User: The target is the DNA-binding protein HU-alpha from Pseudomonas: MNKKQLINDIAKRAEMTRVEAGFVLNEFLDAVASALIAGERISLVGFGQFTVNHVPKRQGRNPQTGKKITIAARNKPVFKPGKKLKEAVR

The starting nanobody, numbered sequentially along its chain, is: QVQLVESGGGLVQAGGSLRLSCAASGSTFSDYFMGWYRQAPGKQRDFLAVISTRDDTPYADSVKGRFTISRDNAKNTAYLQMNSLKVEDTAVYYCAAYTILNPSRKYWGQGTQVTVSS

Predicted complex (target, then binder):
Amino acid sequence: MNKKQLINDIAKRAEMTRVEAGFVLNEFLDAVASALIAGERISLVGFGQFTVNHVPKRQGRNPQTGKKITIAARNKPVFKPGKKLKEAVR
Amino acid sequence: QVQLVESGGGLVQAGGSLRLSCAASGSTFSDYFMGWYRQAPGKQRDFLAVISTRDDTPYADSVKGRFTISRDNAKNTAYLQMNSLKVEDTAVYYCAAYTILNPSRKYWGQGTQVTVSS
């Protein structure tokens, strides 16, 4: 299922046009992205949580020279499914 | 919960303009998407425009360029500016409010009549 197909399903379920449903979906995705950029978490009761995990600084190796390099810390956006969702797909 | 009252409808000549207002009562107007819809006699209700909580605004193709949706959170009011009106714009105009997480559960106004004469 791609994004267009999901929009069509939402429009049918919510009895709205595809234009309106697409707008609502895009606003939801933008809200999630904006919250995560700001360092916030989004918890959706009965579904799951969008959050950011910190991946710490670590050591690696330059494949050209074999010399040690430092791999910078980074933030990783993740989705943590809730219990209800995990059980629904078991 | 939110209650909505539309106003500003009436009789107008083709080519004219009207501004509709949708006054909301409730504690969290800024949390709602506000939409405008219309229903002509014997037809299904049509989507016209919606404004998000961040003021992004999609329009139906039939009204793009002629209609402008806006909101004033301080007054708990949404607006529909309608320009270059046509006879085919004659309908009852409705506003609705809904949250992003529950878009199938709209709160509806009672509607305001707009009649465009040639």
């Amino acid at each position: 299922m791609n994004k267009k197909q999901l929009i069509n399903d939402i429009a049918k379920r919510a009895e709205m046009t595809r234009v309106e449903a697409g707008f609502v979906l895009n606003e939801f995705l933008d809200a999630v992205a904006s919250a995560l950029i700001a360092g916030e978490r989004i918890s959706l009761v009965g579904f799951g949580q969008f959050t950011v995990n910190h991946v710490p600084k670590r050591q690696g190796r330059n494949p050209q020279t074999g010399k040690k390099i430092t791999i910078a810390a980074r933030n990783k956006p993740v989705f943590k499914p809730g219990k209800k969702l995990k059980e629904a797909v078991r | 919960q939110v209650q909505l009252v539309e106003s500003g409808g009436g009789l107008v000549q083709a080519g004219g303009s009207l501004r509709l207002s949708c006054a909301a009562s409730g504690s969290t107007f800024s949390d709602y998407f506000m939409g405008w819809y219309r229903q002509a006699p014997g037809k299904q209700r049509d989507f016209l425009a919606v404004i998000s909580t961040r003021d992004d605004t999609p329009y139906a193709d039939s009204v793009k360029g002629r209609f402008t949706i806006s909101r004033d959170n301080a007054k708990n009011t949404a607006y529909l500016q309608m320009n270059s009106l046509k006879v085919e714009d004659t309908a009852v105009y409705y506003c609705a409010a809904y949250t992003i997480l529950n878009p199938s559960r709209k709160y509806w106004g009672q509607g305001t009549q707009v009649t465009v004469s040639s």

Reply: The structures are computed rather than measured, so every effect on binding is a prediction.

User: What does Asp56Tyr do in the binder's CDR2?

Reply: It ranks about level with the starting design, which remains the parent. Asp56 rests against the target's Phe23, with its negative charge close to the target's Glu27. Tyrosine keeps the Phe23 contact and removes that charge, so the apparent repulsion seems to cost little.

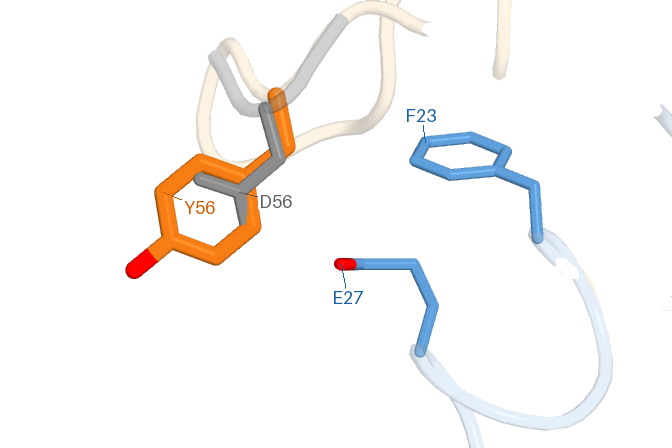
Asp56Tyr beside target Phe23 and Glu27, with the old side chain gray, the new one orange and target residues blue. The close-ups each come from a single predicted structure, whose polar contacts are dashed; the text follows the consensus of the predictions, so the two can differ.

User: What about Phe33Leu in CDR1?

Reply: This design ranks better and becomes the parent. Phe33 lies against Phe23, Val24 and Glu27 on a target helix, while the smaller leucine keeps only Phe23. It is still a hydrophobic partner for that ring, but the contacts do not explain the gain.

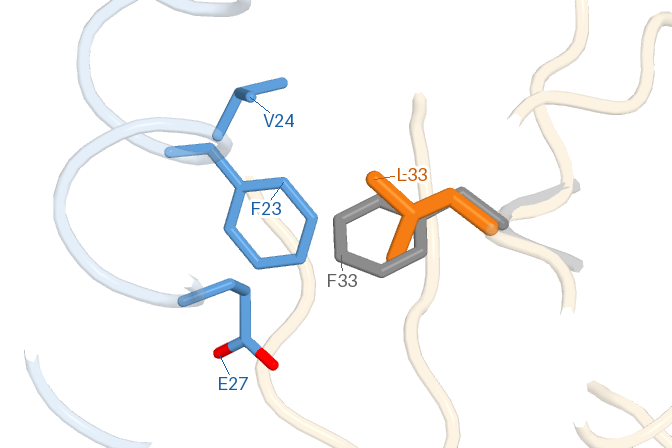
Phe33Leu with target Phe23, Val24 and Glu27.

User: How does Ser52Asn/Tyr98Asp compare?

Reply: It scores far below the parent, and no reliable binding arrangement emerges. In the parent, CDR2's Ser52 touches target Phe23 and hydrogen-bonds to Glu27, while CDR3's Tyr98 covers target Val24 and hydrogen-bonds to Glu20. Asparagine needs more room than serine, and aspartate would trade a ring for a negative charge near Glu20. Either could be responsible.

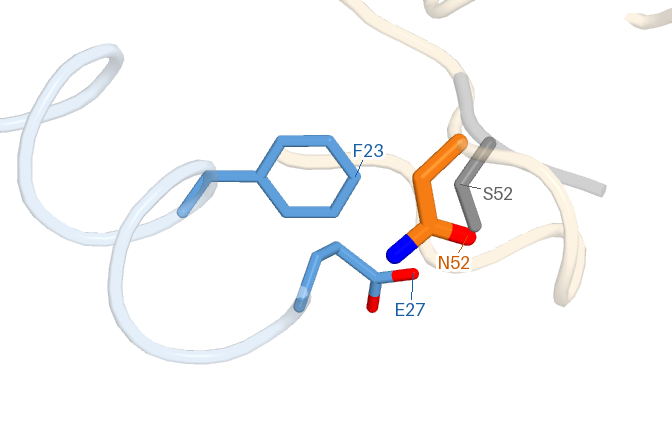
Ser52Asn laid onto the parent's pose, with target Phe23 and Glu27.

User: And Tyr59Trp/Ser104Leu?

Reply: The pair ranks much worse, leaving the binder's placement uncertain. Tyr59 in CDR2 only grazes the target's Val19, and Ser104 in CDR3 sits against the target's Ala14. Both replacements are bulkier, so crowding is plausible, though it cannot be assigned to either site.

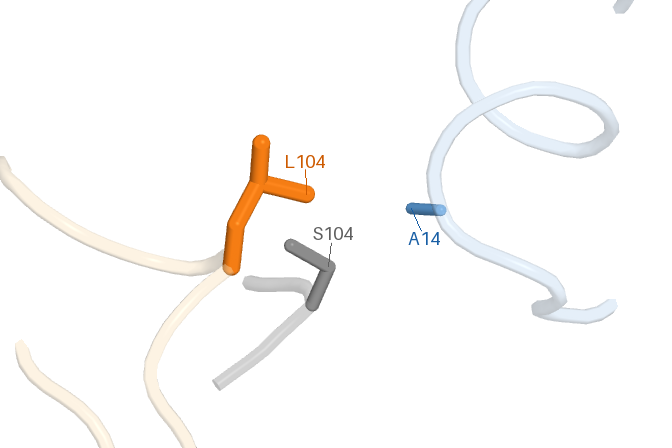
Ser104Leu next to target Ala14.

User: What happens with Ile100Leu in CDR3?

Reply: It is expected to hurt. Ile100 leans on the target's Glu27 and Phe28, whereas leucine keeps Glu27 but meets Val24 in place of Phe28. The side chains are the same size and branch differently, which suggests that shape matters for reaching the aromatic ring.

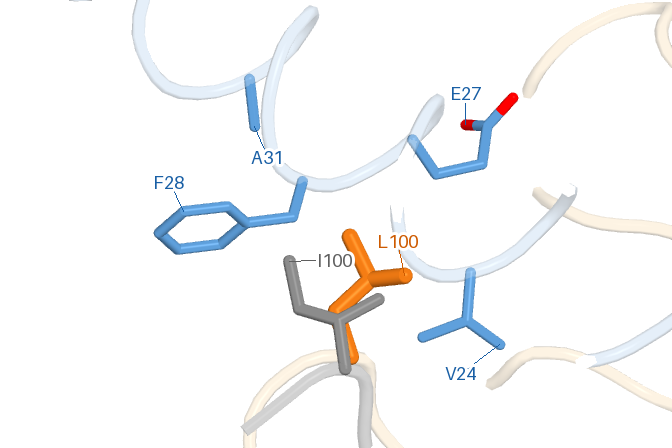
Ile100Leu among target Val24, Glu27, Phe28 and Ala31.

User: Where does Leu33Thr/Tyr98His land?

Reply: Far below the parent, with no dependable model of the complex. Threonine offers less hydrophobic surface to the target's Phe23 than leucine does. Histidine can form hydrogen bonds, but may be too short to reach the target's Glu20 as tyrosine does. Their separate effects are unknown.

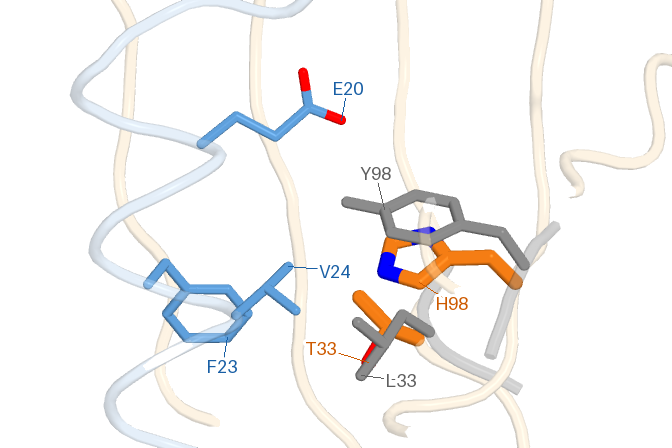
Leu33Thr/Tyr98His with target Glu20, Phe23 and Val24.

User: What does Ser104Ala do?

Reply: The ranking is essentially unchanged, so the parent stays. Alanine touches the target's Ala14 just as serine does, implying that the hydroxyl adds little there.

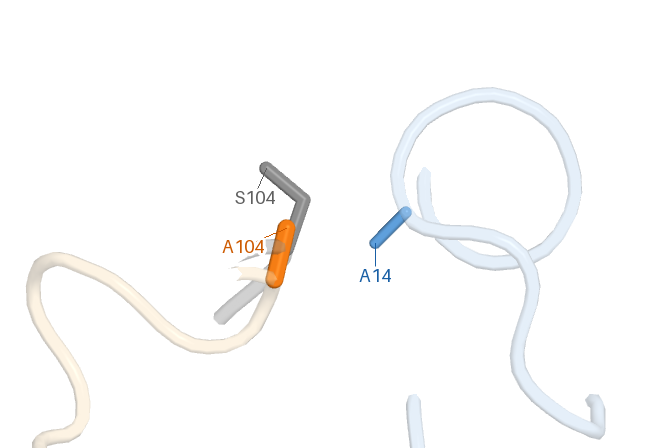
Ser104Ala beside target Ala14.

User: How about Pro58Asn/Lys106Arg?

Reply: This design scores above the parent, and both swaps carry forward. In CDR2, Asn58 keeps proline's contact with target Phe23 but gives up Val19. In CDR3, Arg106 preserves lysine's salt bridge to target Glu20, and also lies against Met16 and hydrogen-bonds to the backbone of Ala14 and Glu15. Elsewhere, binder Asp56 gains contact with target Glu27, Tyr98 with Met16, and Pro103 with Ala14. Arginine's broad, donor-rich tip plausibly suits this stretch where a target helix gives way to a loop, but neither swap is tested alone.

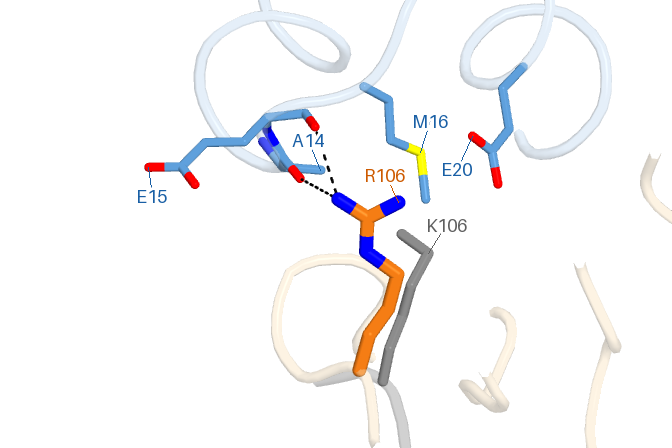
Lys106Arg with target Ala14, Glu15, Met16 and Glu20.

User: What is the effect of Thr99Val in CDR3?

Reply: It ranks far worse, and the prediction cannot place the binder with confidence. Thr99 has no consistent contact with the target, so the interface contacts offer no explanation. Valine is similar in shape but lacks the hydroxyl, which may help hold the binder's loop in position.

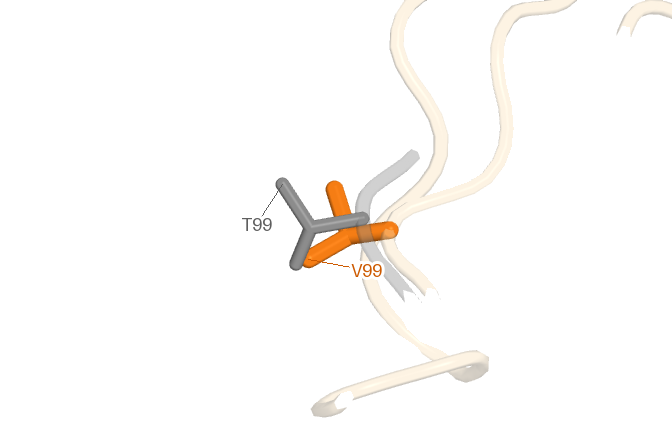
Thr99Val, with no target residue close enough to draw.

User: And Ser104Pro?

Reply: That swap is expected to hurt badly, and it yields no trustworthy pose. Serine and alanine both fit against the target's Ala14. Proline restricts the backbone and removes its amide hydrogen, so directly after the binder's Pro103 it may distort CDR3.

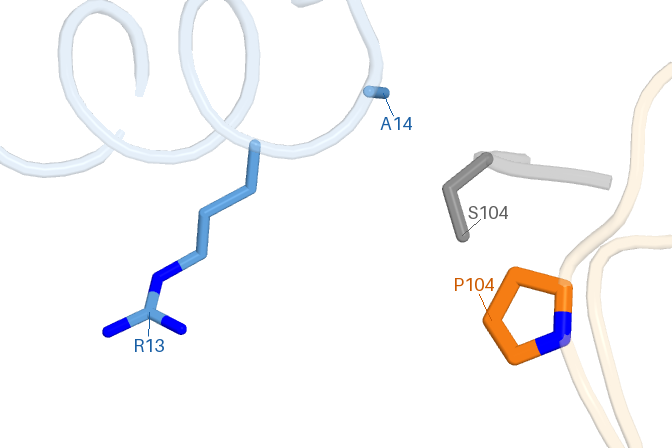
Ser104Pro laid onto the parent's pose, near target Arg13 and Ala14.

User: How does Ser52Arg/Leu101Val fare?

Reply: It scores far below the parent, without a settled binding mode. Arginine might seem a natural partner for the target's Glu27, but it must fit where little Ser52 nestles against Phe23 and Glu27. Meanwhile, valine shortens the CDR3 side chain that reaches the target's Phe28 and Leu44. Crowding, lost reach or both could be at work.

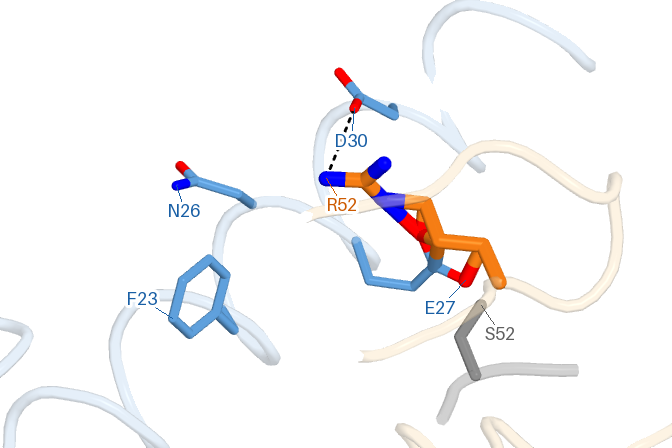
Ser52Arg with target Phe23, Asn26, Glu27 and Asp30.

User: What about Val50Tyr in CDR2?

Reply: The design ranks much worse, and its docking is unresolved. Val50 supplies a compact hydrophobic surface for the target's Phe23, which several other binder residues also touch. A tyrosine ring probably cannot fit among them.

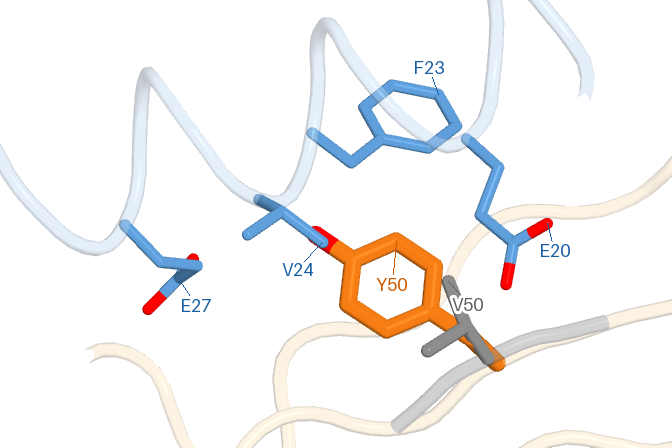
Val50Tyr with target Glu20, Phe23, Val24 and Glu27.

User: What comes of Tyr59Val/Pro103Met?

Reply: It ranks worse. Val59 loses tyrosine's faint touch on target Val19. In CDR3, Pro103 contacts target Ala14 and Met16, while methionine keeps Met16, drops Ala14 and reaches Ile10 and Val24. Binder Ile100 also gains Val24, but Leu101 loses target Phe28 and Ser104 loses Ala14. The loop seems to shift, perhaps for want of proline's rigidity, although the swap at 59 may contribute.

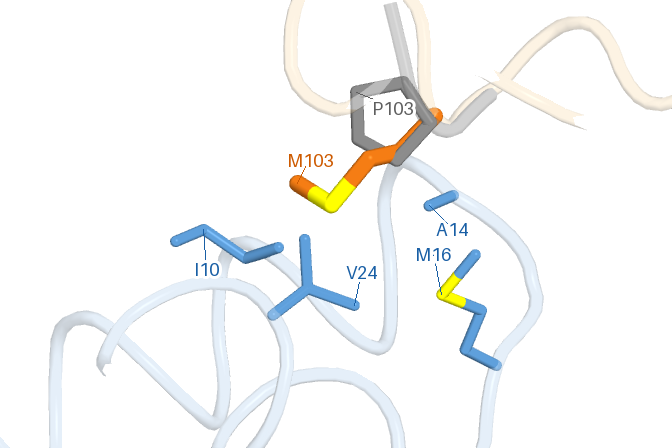
Pro103Met among target Ile10, Ala14, Met16 and Val24.

User: And Arg54Lys/Tyr98Arg?

Reply: This one falls far below the parent, with no convincing placement on the target. Arg54 in CDR2 only brushes target Asp30 and Ser34, and lysine retains its charge. Tyr98 is more involved, covering target Met16 and Val24 while bonding to Glu20. Arginine could pair with that acid but may suit the hydrophobic neighbors poorly, an inference this pair cannot confirm.

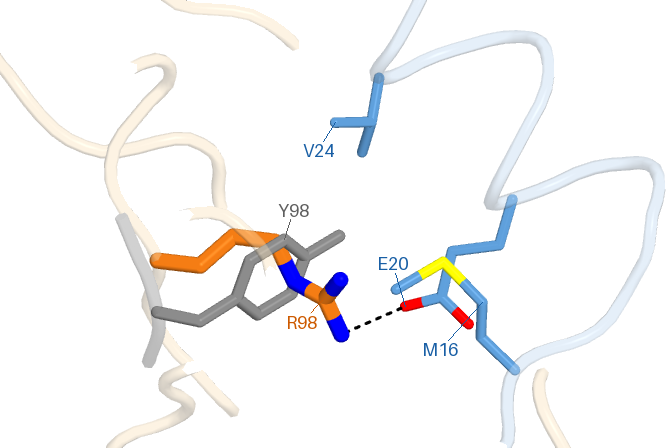
Tyr98Arg with target Met16, Glu20 and Val24.

User: What does Arg54Lys/Ile100Ala give?

Reply: A large drop in rank. Lys54 makes no lasting target contact, losing arginine's light touch on Asp30 and Ser34. Ala100 still meets target Phe28 but no longer Glu27. Trimming isoleucine to a methyl group probably loosens the packing, though the lysine may share the blame.

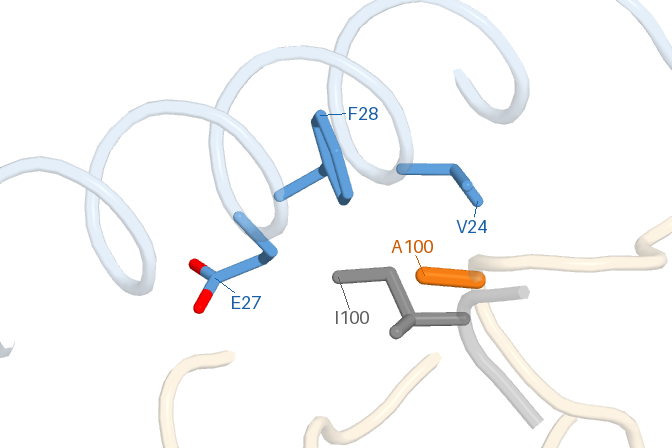
Ile100Ala with target Val24, Glu27 and Phe28.

User: How does Leu33Phe/Ser104Ala compare?

Reply: It ranks better and takes over as the parent. In the previous parent, Leu33 only skims target Phe23 and Val24, whereas the restored phenylalanine sits against both and Glu27. Ala104 keeps serine's contact with target Ala14, although binder Pro103 loses its own. Fuller packing by the ring is a plausible cause, since Ser104Ala alone is neutral in an earlier parent. Yet leucine wins at 33 in the starting design, so the preference may depend on the surrounding swaps.

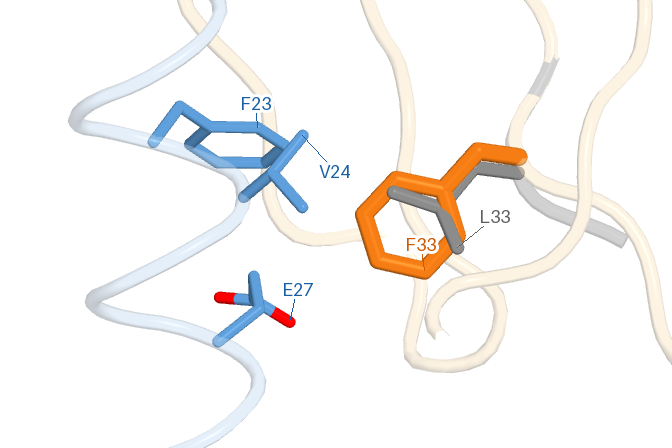
Leu33Phe with target Phe23, Val24 and Glu27.

User: What about Val50Met/Thr57Val?

Reply: The pair is expected to hurt substantially. Met50 keeps valine's contact with target Phe23 and extends to Glu20, while position 57 in CDR2 only grazes Phe23 with either residue. Binder Tyr98 loses its hydrogen bond to Glu20, and both it and Pro103 lose target Met16. The longer methionine may disturb that region, consistent with the tyrosine result at 50, but its effect is not isolated.

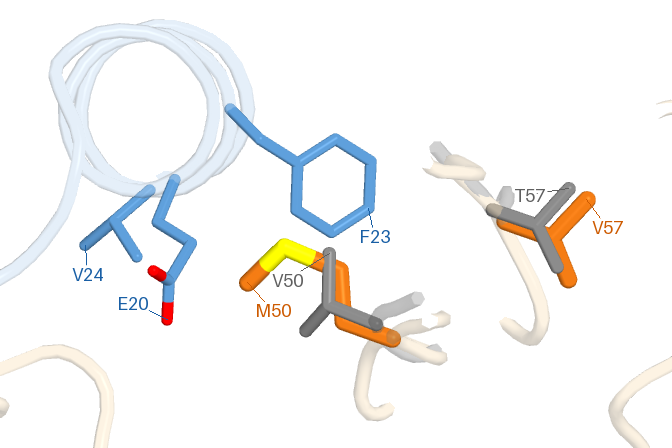
Val50Met/Thr57Val with target Glu20, Phe23 and Val24.

User: And Tyr98Asp/Pro103Leu?

Reply: It scores far below the parent, and no clear pose emerges. Binder Tyr98 and Pro103 both cover target Met16 and Val24, and the tyrosine bonds to Glu20. Aspartate would bring a like charge toward that acid, while leucine would relax the loop's backbone. Either could undo the fit.

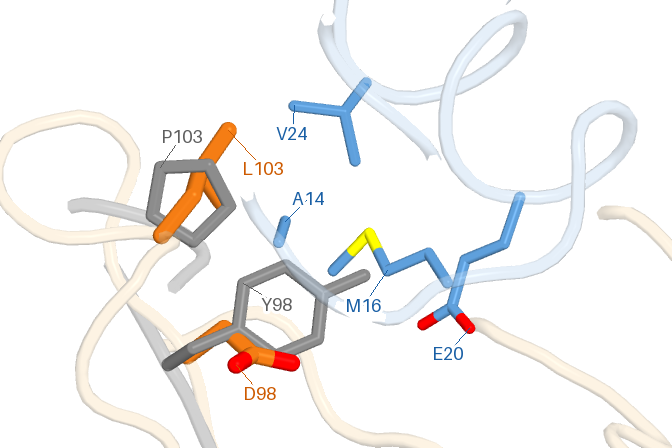
Tyr98Asp/Pro103Leu laid onto the parent's pose, with target Ala14, Met16, Glu20 and Val24.

User: Which design is best overall, and what does this target want?

Reply: The best carries Pro58Asn/Ser104Ala/Lys106Arg, with position 33 back to phenylalanine. It ranks far above the start, and its interface is predicted with confidence. Its sequence is: QVQLVESGGGLVQAGGSLRLSCAASGSTFSDYFMGWYRQAPGKQRDFLAVISTRDDTNYADSVKGRFTISRDNAKNTAYLQMNSLKVEDTAVYYCAAYTILNPARRYWGQGTQVTVSS

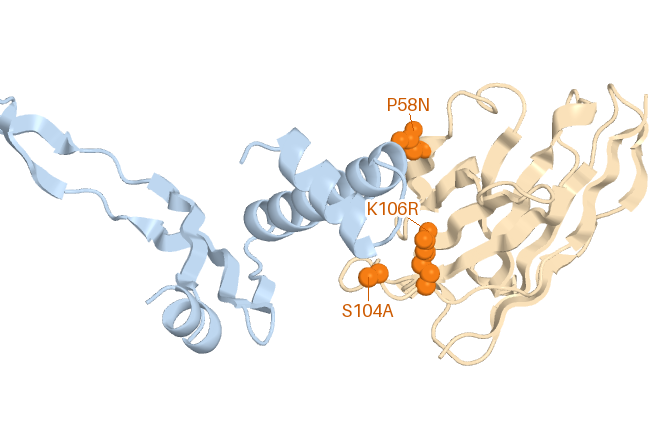
The final complex, with the target pale blue, the binder pale orange and side chains that differ from the start as orange spheres.

The predictions favor close, mostly hydrophobic packing along the target helix bearing Phe23, Val24 and Phe28. Phe23 is surrounded by the binder's Phe33, Val50, Ser52, Asp56 and Asn58. Position 33 suits phenylalanine or leucine depending on context, while 50 and 52 appear to need compact side chains, with Ser52 bonding to target Glu27. Binder Ile100 fits against target Glu27 and Phe28, and Leu101 reaches Leu44.

Target Glu20 is the polar focus, taking hydrogen bonds from framework Tyr37 and from Tyr98, a salt bridge from Arg106, and contact from framework Phe47. The binder's Tyr98 and Pro103 cover target Met16 and Val24, Arg106 also bonds to the backbone of target Glu15, and serine or alanine at 104 suits target Ala14.

The predictions argue against added bulk at binder position 50, leucine at 100, proline at 104 and valine in place of Thr99. Replacing Tyr98, Ser52 or Pro103 also looks risky, though that evidence comes entirely from paired swaps.